Target, the potassium transporter TrkA from Halococcus: MVAVVVVVDRGGPIGGALASRIVDDTGQVIFLDGNEHAVERASDAGVDARTVDSSRAGVFDGDGIERADLGLVVSPEDGHNLLVGQFLRLRGVERVVGLVNDPANLDAFAGAGIEPVCATSTLTGVLDARRREPRVGVRSGTTETTVEPHETDEPSRTDDRERLRSDGGRVRPSG

Starting binder, a nanobody: DVQLVESGGGLVQPGGSLRLSCAASESIRSIAVLAWYRQGPGEQRELVAVINNLGYPLYADSVKGRFTISRDNAKNMVYLLMSNLRPEDTAVYYCNRDENGPWGQGTQVTVSS

Co-folded model of the target and the binder:
């Protein structure tokens, strides 16, 4: 039931932060980065963090990585994310999710069987959603605070967009 | 099927350099991963270096820092620049997109004093 997750970064800000969230939730994450400071911070937060040179093939041969259920490759370099993701799949990691920093590279990730997360579309979507939301906590007594006709029929809110992010139960690779 | 033909091997002294070339019969632009392998006498073929279609390389531990893989999609070429060669680098070198073949004839590299 508990998934083993491998998080790979190369000096970026996301890998360690992501690994820390995962260990707080599940307790089984391995974080790989070549940046010693990033590894040290993650280790201080309780993560199994290892300083590695992810441009060396042997890094992915050891110590629990081939048993991972999920790989998350989240560095600032799309080439790194794609190649490491490809290697993780070759080592038997059945599901790999890759950060795609440049939308032009989305097809390369999909073609390699790596589930892309597009930084641009994700961030612009969230920021635009925040722009559209009414002021938080203020439905003031003034008459002009009534939000204009963005208000549609209520049914659309009860069927939450959370289903877009649901990733169901994990299935074993040999299933 | 794309055909990959290796060249550039030869006899070289320890510490020397060689550049191997791999010429493709068709465009390599859409090929996600291209790699160099080598097979020493009586040994299994082993991965030496990989390069993906975004230009990111990965190396076997034994060659990291000494070898450089590159690809030129416009010329349909893959290269392996080998520096600081050692006797244990002696092998037939193959360029391929798939570990399962088909394999070319390869190019022999012999490092001997």
């Amino acid at each position: 039931m508990v998934a083993v997750v491998v998080v790979v970064d190369r000096g970026g800000p996301i890998g360690g932060a992501l690994a820390s969230r995962i260990v707080d939730d599940t307790g089984q994450v391995i974080f790989l980065d070549g940046n010693e400071h990033a590894v040290e911070r993650a280790s201080d937060a309780g993560v199994d963090a290892r300083t590695v040179d992810s441009s060396r093939a042997g890094v992915f041969d050891g110590d629990g990585i081939e048993r991972a259920d999920l790989g998350l490759v989240v560095s600032p370099e799309d080439g790194h994310n794609l190649l490491v993701g490809q290697f993780l799949r070759l080592r038997g990691v059945e599901r790999v999710v890759g950060l795609v920093n440049d939308p032009a590279n989305l097809d390369a990730f999909a073609g390699a069987g790596i589930e892309p997360v597009c930084a641009t579309s994700t961030l612009t979507g969230v920021l635009d959603a925040r722009r559209r939301e009414p002021r938080v906590g203020v439905r003031s007594g003034t008459t002009e605070t009534t939000v204009e006709p963005h208000e549609t029929d209520e049914p659309s809110r009860t069927d939450d967009r959370e289903r877009l992010r649901s990733d169901g139960g994990r299935v074993r690779p040999s299933g | 099927d794309v055909q990959l033909v290796e060249s550039g091997g030869g006899l070289v002294q320890p510490g020397g350099s060689l550049r191997l070339s791999c010429a493709a019969s068709e465009s390599i632009r859409s090929i996600a991963v291209l790699a160099w392998y080598r097979q020493g006498p009586g040994e299994q073929r082993e991965l030496v270096a990989v390069i993906n279609n975004l230009g990111y390389p990965l190396y076997a531990d034994s060659v990291k820092g000494r070898f450089t893989i590159s690809r030129d999609n416009a010329k349909n070429m893959v290269y392996l620049l080998m520096s600081n060669l050692r006797p244990e680098d002696t092998a037939v070198y193959y360029c391929n997109r798939d570990e399962n073949g088909p394999w070319g004839q390869g190019t022999q590299v012999t490092v001997s004093s």

The site is largely helical. Target residues Asp78 to Arg91 form its center, presenting hydrophobic Leu82, Leu83, Phe87 and Leu90 around polar Gln86. They are flanked by target residues Asp53 to Phe60 and Asn105 to Ala112.

The starting nanobody engages mainly through CDR2, while its framework Lys64 forms a salt bridge with target Asp53. Numbering is sequential along each chain, rather than following an antibody scheme. All structures and effects on binding described here are computed, and none is measured. Each mutant is built from and compared with the reference, the best design so far.

## Position 33

Problem: What does swapping valine 33 to leucine in the binder's CDR1 do?

Solution: Predicted affinity is higher, and this mutant becomes the reference. Val33 only grazes target Gln86, whereas Leu33 rests against it, probably because the extra carbon supplies the reach.

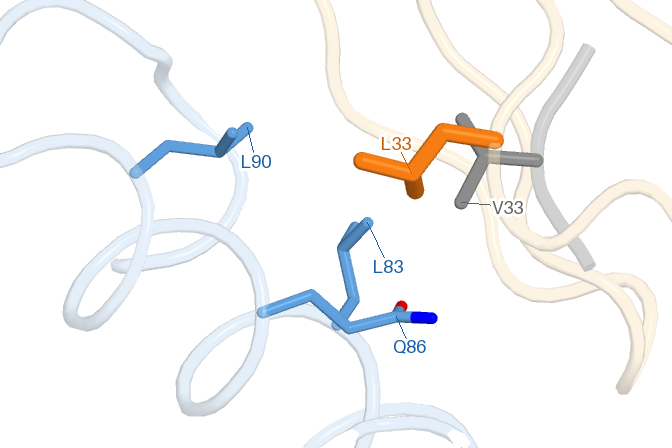
Valine 33 to leucine near target Leu83, Gln86 and Leu90, with the old side chain gray, the new one orange and target residues blue. Only one of the repeated predictions is pictured each time, with dashes for its possible hydrogen bonds; a bond that most other predictions lack is treated as absent in the text.

## Position 59

Problem: In CDR2, does tyrosine 59 to tryptophan make a difference?

Solution: The swap is predicted to be neutral and is not kept. Both residues hydrogen-bond to target Ser55 and Ala57 backbone to backbone, a pairing that does not directly involve either ring.

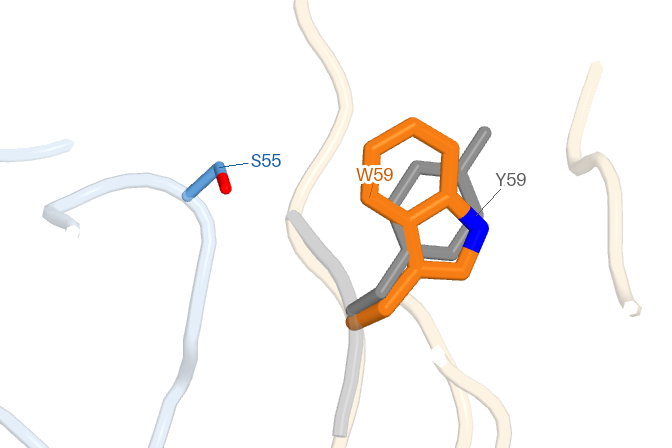
Tyrosine 59 to tryptophan beside target Ser55.

## Position 54

Problem: How does leucine 54 to methionine, also in CDR2, fare?

Solution: It is expected to hurt, so Leu54 stays. Leucine lies against target Asp78, Gly79, Leu82, Asn105 and Ala108. Methionine loses the last two, and binder Asn52 loses its hydrogen bond to the target Gly79 backbone. A slender, flexible chain seems to span this patch less well.

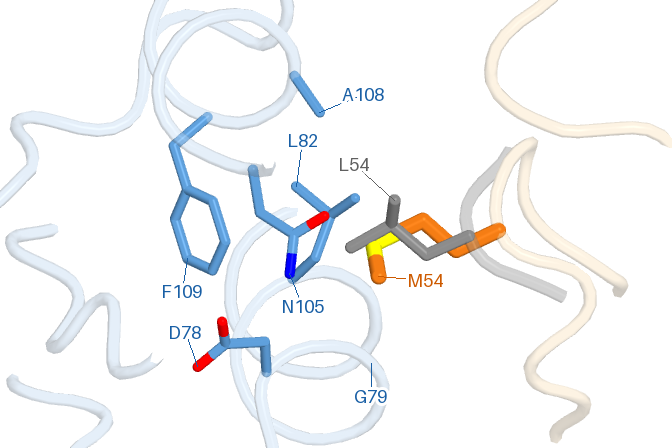
Leucine 54 to methionine among target Asp78, Gly79, Leu82, Asn105 and Ala108.

## Positions 56 and 58

Problem: What follows from pairing tyrosine 56 to leucine with leucine 58 to methionine in CDR2?

Solution: Predicted affinity is about the same, and the reference stands. Met58 gives up target Arg56 but adds Ser55, Phe60 and Val84. Binder Leu33, Asn53 and Glu99 also pick up target Leu90, Gln86 and Arg91, respectively. However, Leu56 lacks tyrosine's hydrogen bond to target Arg10 and its contact with His80, while binder Asn52 and Leu54 let go of target Gly79. Gains and losses appear to cancel.

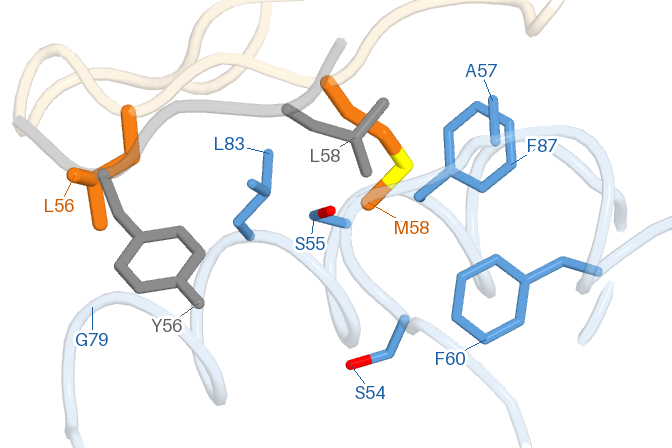
Tyrosine 56 to leucine and leucine 58 to methionine, with target Phe60, Gly79, Leu83 and Phe87.

## Positions 54 and 56

Problem: Suppose CDR2 takes leucine 54 to phenylalanine and tyrosine 56 to histidine. What happens?

Solution: Predicted affinity is far lower, and the mutant is dropped. It has no reliable modelled placement, so its contacts are unknown. Both original residues sit against target Gly79, and reshaping them together may spoil that fit.

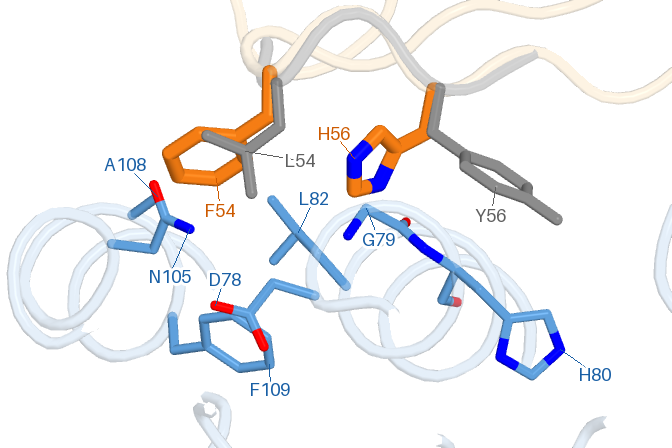
Leucine 54 to phenylalanine and tyrosine 56 to histidine, overlaid on the reference pose near target Gly79, His80 and Leu82.

## Position 33 again

Problem: Does moving a branch point, with leucine 33 to isoleucine in CDR1, matter?

Solution: No real change in affinity is predicted, and Leu33 remains. Isoleucine keeps target Gln86 and adds Phe87, so an extra contact need not mean a better design.

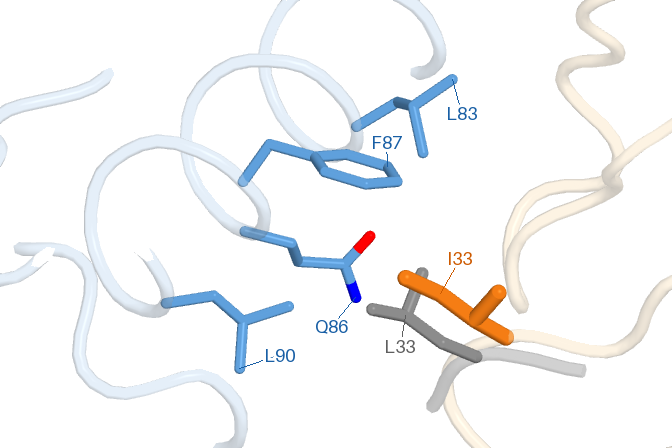
Leucine 33 to isoleucine beside target Gln86, Phe87 and Leu90.

## Positions 52 and 59

Problem: What should we expect from asparagine 52 to threonine with tyrosine 59 to leucine, both in CDR2?

Solution: The pair is predicted to be strongly deleterious and is discarded. No trustworthy complex emerges. In the reference, Asn52 hydrogen-bonds to target Gln86 and the Gly79 backbone, which shorter threonine may be unable to bridge. Leu59 could also contribute.

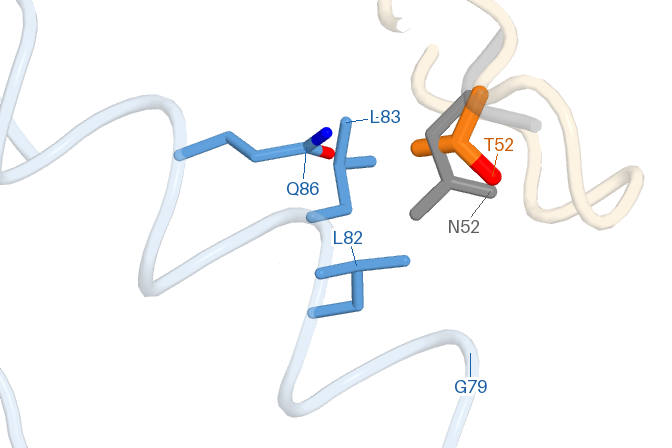
Asparagine 52 to threonine, overlaid on the reference pose near target Gly79, Leu83 and Gln86.

## Positions 52 and 56

Problem: How does CDR2 respond to asparagine 52 to phenylalanine plus tyrosine 56 to glutamine?

Solution: Modelled affinity is much lower, so neither is kept. The binder's position is uncertain, but both old residues touch target Leu83. Plausibly, a bulky ring crowds the small amide's place, while polar glutamine covers that leucine poorly.

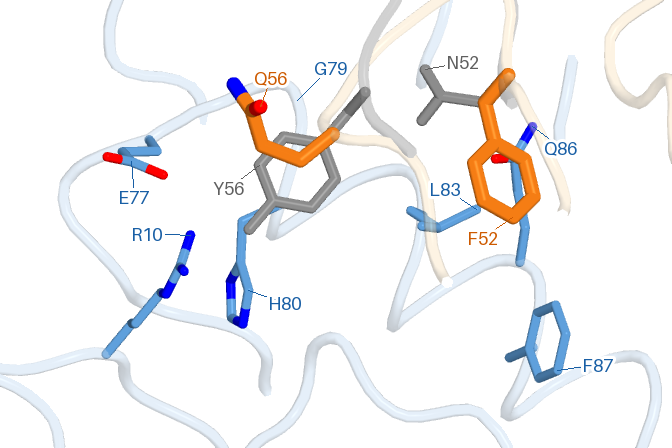
Asparagine 52 to phenylalanine and tyrosine 56 to glutamine, overlaid on the reference pose near target Arg10, Gly79, Leu83 and Gln86.

## Positions 32, 56 and 57

Problem: Take alanine 32 to leucine in CDR1, with tyrosine 56 to histidine and proline 57 to threonine in CDR2. What results?

Solution: The trio is expected to hurt badly and is set aside. No dependable arrangement is found. Binder Ala32 and Pro57 only brush the target, so suspicion falls on losing Tyr56's contacts with target Arg10, Gly79, His80 and Leu83, although no swap is isolated.

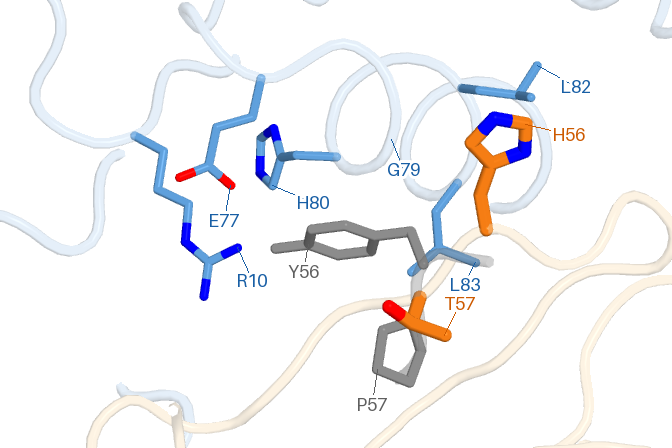
Tyrosine 56 to histidine and proline 57 to threonine near target Arg10, Gly79, His80 and Leu83.

## Positions 53, 56 and 57

Problem: What if tyrosine 56 to histidine and proline 57 to threonine come instead with asparagine 53 to aspartate in CDR2?

Solution: Predicted affinity falls far below the reference, which stays. The complex is again unresolved. Asn53 skims target Leu82, Gln86 and Ala108, which offer a negative charge no positive partner, but the swaps shared with the previous mutant may suffice to explain the loss.

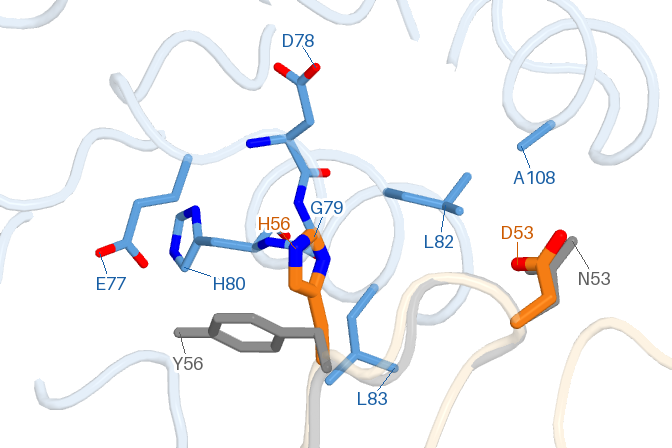
Asparagine 53 to aspartate and tyrosine 56 to histidine, overlaid on the reference pose near target Asp78, His80, Leu82 and Ala108.

## Positions 54 and 59

Problem: What do leucine 54 to phenylalanine and tyrosine 59 to phenylalanine do together in CDR2?

Solution: They are predicted to be highly deleterious and are not retained. There is no credible pose to inspect. Position 59 loses only a hydroxyl and bonds through its backbone, so a poor fit of Phe54 near target Leu82 and Asn105 seems the likelier cause.

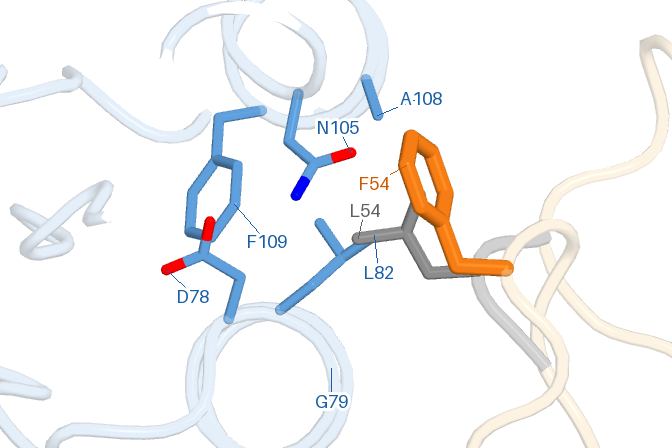
Leucine 54 to phenylalanine, overlaid on the reference pose near target Leu82, Asn105 and Ala108.

## Positions 58 and 59

Problem: Consider leucine 58 to proline and tyrosine 59 to lysine in CDR2. How does this mutant compare?

Solution: Its computed affinity is far lower, and the reference holds. The mutant cannot be placed reliably. Leu58 covers target Arg56, Ala57, Leu83 and Phe87, and proline may both sacrifice that packing and distort the neighboring backbone pairing. Lysine's share is unknown.

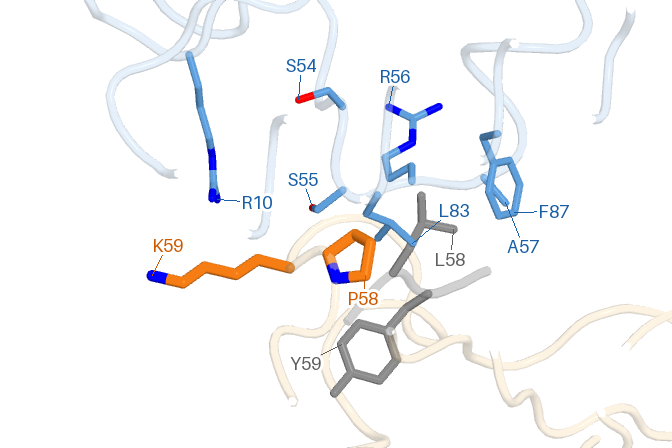
Leucine 58 to proline and tyrosine 59 to lysine, overlaid on the reference pose near target Ser55, Ala57, Leu83 and Phe87.

## Positions 52 and 56 again

Problem: And asparagine 52 to histidine with tyrosine 56 to histidine?

Solution: These CDR2 swaps are expected to hurt severely, and both are dropped. No convincing pose results, perhaps because the hydrogen bonds to target Gly79, Gln86 and Arg10 are disturbed. Every mutant with His56 fares badly, though it never appears alone.

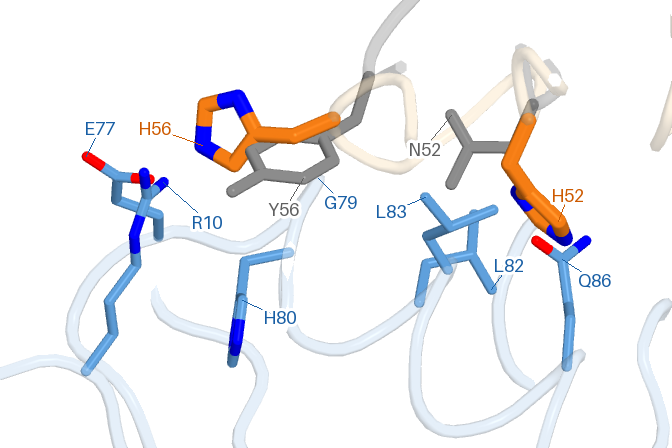
Asparagine 52 to histidine and tyrosine 56 to histidine, overlaid on the reference pose near target Arg10, Gly79 and Gln86.

## Positions 32 and 54

Problem: What comes of alanine 32 to asparagine in CDR1 with leucine 54 to tryptophan in CDR2?

Solution: The pair is predicted to be beneficial and gives the new reference. Asn32 reaches target Ala112, while Trp54 keeps all of leucine's partners, perhaps covering them more fully. Since the Phe54 mutants fare poorly, an aromatic ring alone is an unlikely explanation, and neither swap can take sole credit.

Elsewhere, binder Leu33 meets target Leu90, binder Asn53 hydrogen-bonds to target Gln86, and binder Glu99 forms a salt bridge with target Arg91. In exchange, binder Asn52 loses its bond to target Gly79, and binder Tyr56 loses target Arg10 and His80.

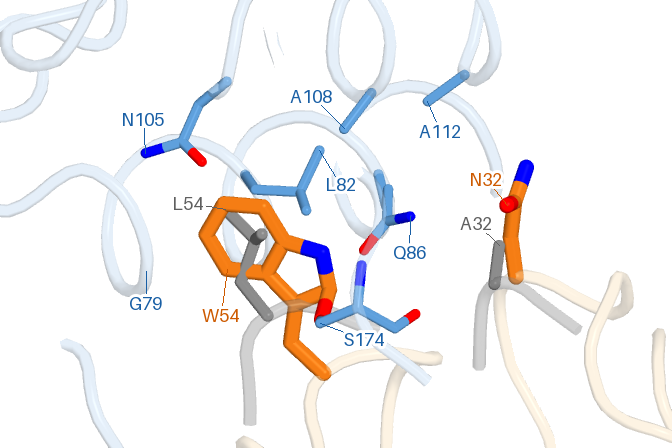
Alanine 32 to asparagine and leucine 54 to tryptophan, with target Leu82, Gln86, Asn105, Ala108 and Ala112.

## Positions 50 and 99

Problem: What is the effect of valine 50 to alanine in CDR2 and glutamate 99 to alanine in CDR3?

Solution: Predicted affinity is much lower, so both originals stay. Ala50 scarcely reaches target Phe87, and Ala99 cannot pair with target Arg91. Binder Asn52 and Asn53 also lose their hydrogen bonds to target Gln86. Recovered contacts with target Gly79 and His80 apparently fail to compensate.

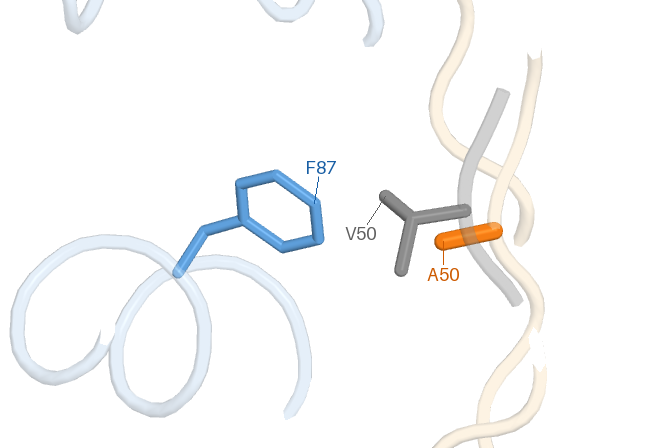
Valine 50 to alanine beside target Phe87.

## Positions 56 and 58 again

Problem: What do tyrosine 56 to leucine and leucine 58 to methionine do in the present reference?

Solution: This time they are expected to help, and both are carried forward. Leu56 matches tyrosine's contacts with target Gly79 and Leu83, the longer Met58 adds hydrophobic target Phe60 and Val84, and binder Asn32 gains a hydrogen bond to target Gln86. Tyr56 has already lost target Arg10 and His80 in this background, so replacing it probably costs less than before.

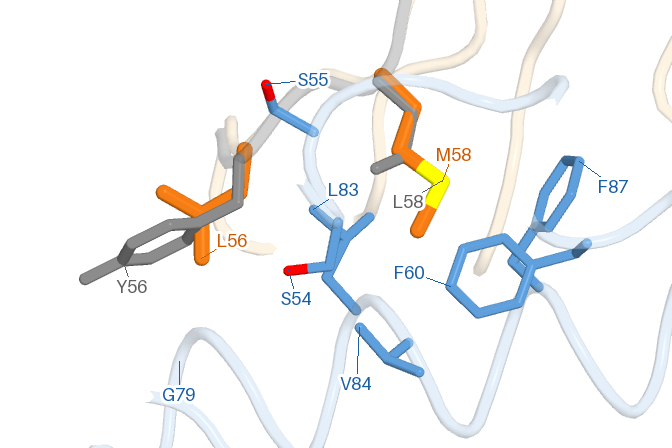
Tyrosine 56 to leucine and leucine 58 to methionine among target Phe60, Gly79, Leu83, Val84 and Phe87.

## Positions 59 and 99

Problem: Where do tyrosine 59 to arginine in CDR2 and glutamate 99 to serine in CDR3 lead?

Solution: A large loss of affinity is predicted, and the mutant is discarded. The binder shifts on the target. Arg59 makes no stable contact, forfeiting the backbone pairing with target Ser55 and Ala57, while short, uncharged Ser99 loses the bridge to target Arg91. Either loss could drive the result.

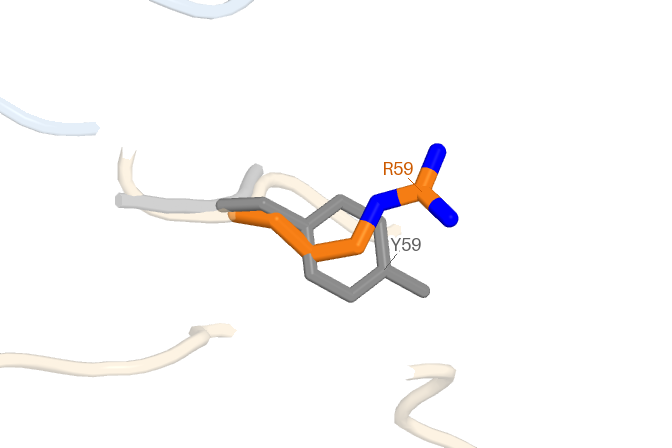
Tyrosine 59 to arginine, with the old binder overlaid on the new pose and no target residue close enough to draw.

## Positions 57, 59 and 98

Problem: How do proline 57 to threonine and tyrosine 59 to tryptophan in CDR2 fare alongside aspartate 98 to glycine in CDR3?

Solution: Predicted affinity is higher, and all three join the reference. The contacts do not explain why. Thr57, like proline, only brushes target Ser55 and Leu83, and Trp59 preserves the backbone pairing. Gly98 grazes target Leu90 where aspartate has no steady partner, and binder Lys64 loses its packing against target Arg56.

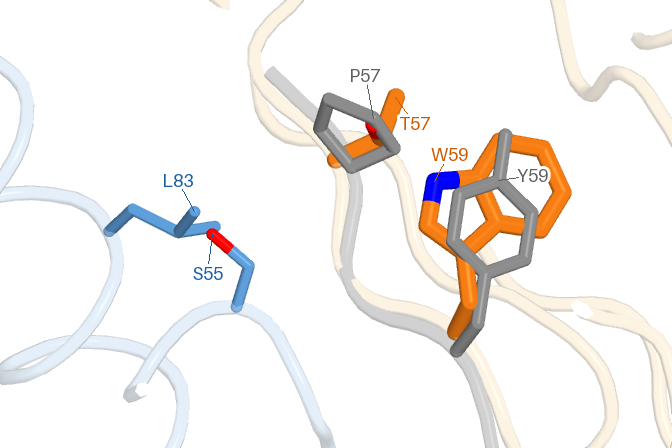
Proline 57 to threonine and tyrosine 59 to tryptophan near target Ser55 and Leu83.

## What the target asks of a binder

That last mutant is the best overall, with predicted affinity far above the start and a confidently modelled interface. It carries Asn32, Leu33, Trp54, Leu56, Thr57, Met58, Trp59 and Gly98.

Final binder: DVQLVESGGGLVQPGGSLRLSCAASESIRSINLLAWYRQGPGEQRELVAVINNWGLTMWADSVKGRFTISRDNAKNMVYLLMSNLRPEDTAVYYCNRGENGPWGQGTQVTVSS

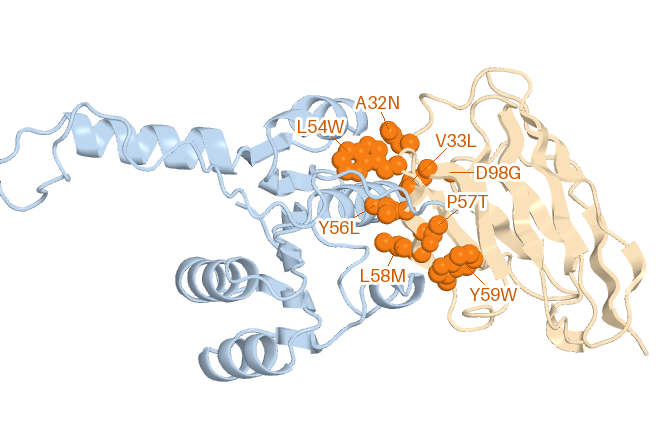
The final complex, with the target pale blue, the binder pale orange and side chains that differ from the start as orange spheres.

The predictions favor a binder whose CDR2 covers the target's hydrophobic helical surface. Binder Val50 and framework Leu47 meet target Phe87, binder Leu56 covers target Gly79 and Leu83, and long, flexible Met58 reaches target Phe60 and Val84. Binder position 54 does best with a side chain spanning target Asp78 to Ala108, as leucine and tryptophan do. At binder position 33, leucine or isoleucine supplies the reach to target Gln86.

They also favor polar anchors around this packing. Binder Asn32, Asn52 and Asn53 hydrogen-bond to target Gln86, and tyrosine or tryptophan at binder position 59 keeps the backbone paired with target Ser55 and Ala57. Binder Asp61, Lys64 and Glu99 form salt bridges with target Arg56, Asp53 and Arg91, respectively.

In the binder, the predictions argue against Met54. On the weaker evidence of combined swaps, they also disfavor replacing Asn52, trimming Val50 or Glu99, and introducing Phe54, His56, Pro58 or a positive charge at 59. A neutral swap can merit another try once its neighbors change, as Leu56 and Met58 are predicted to help only after Asn32 and Trp54 are in place.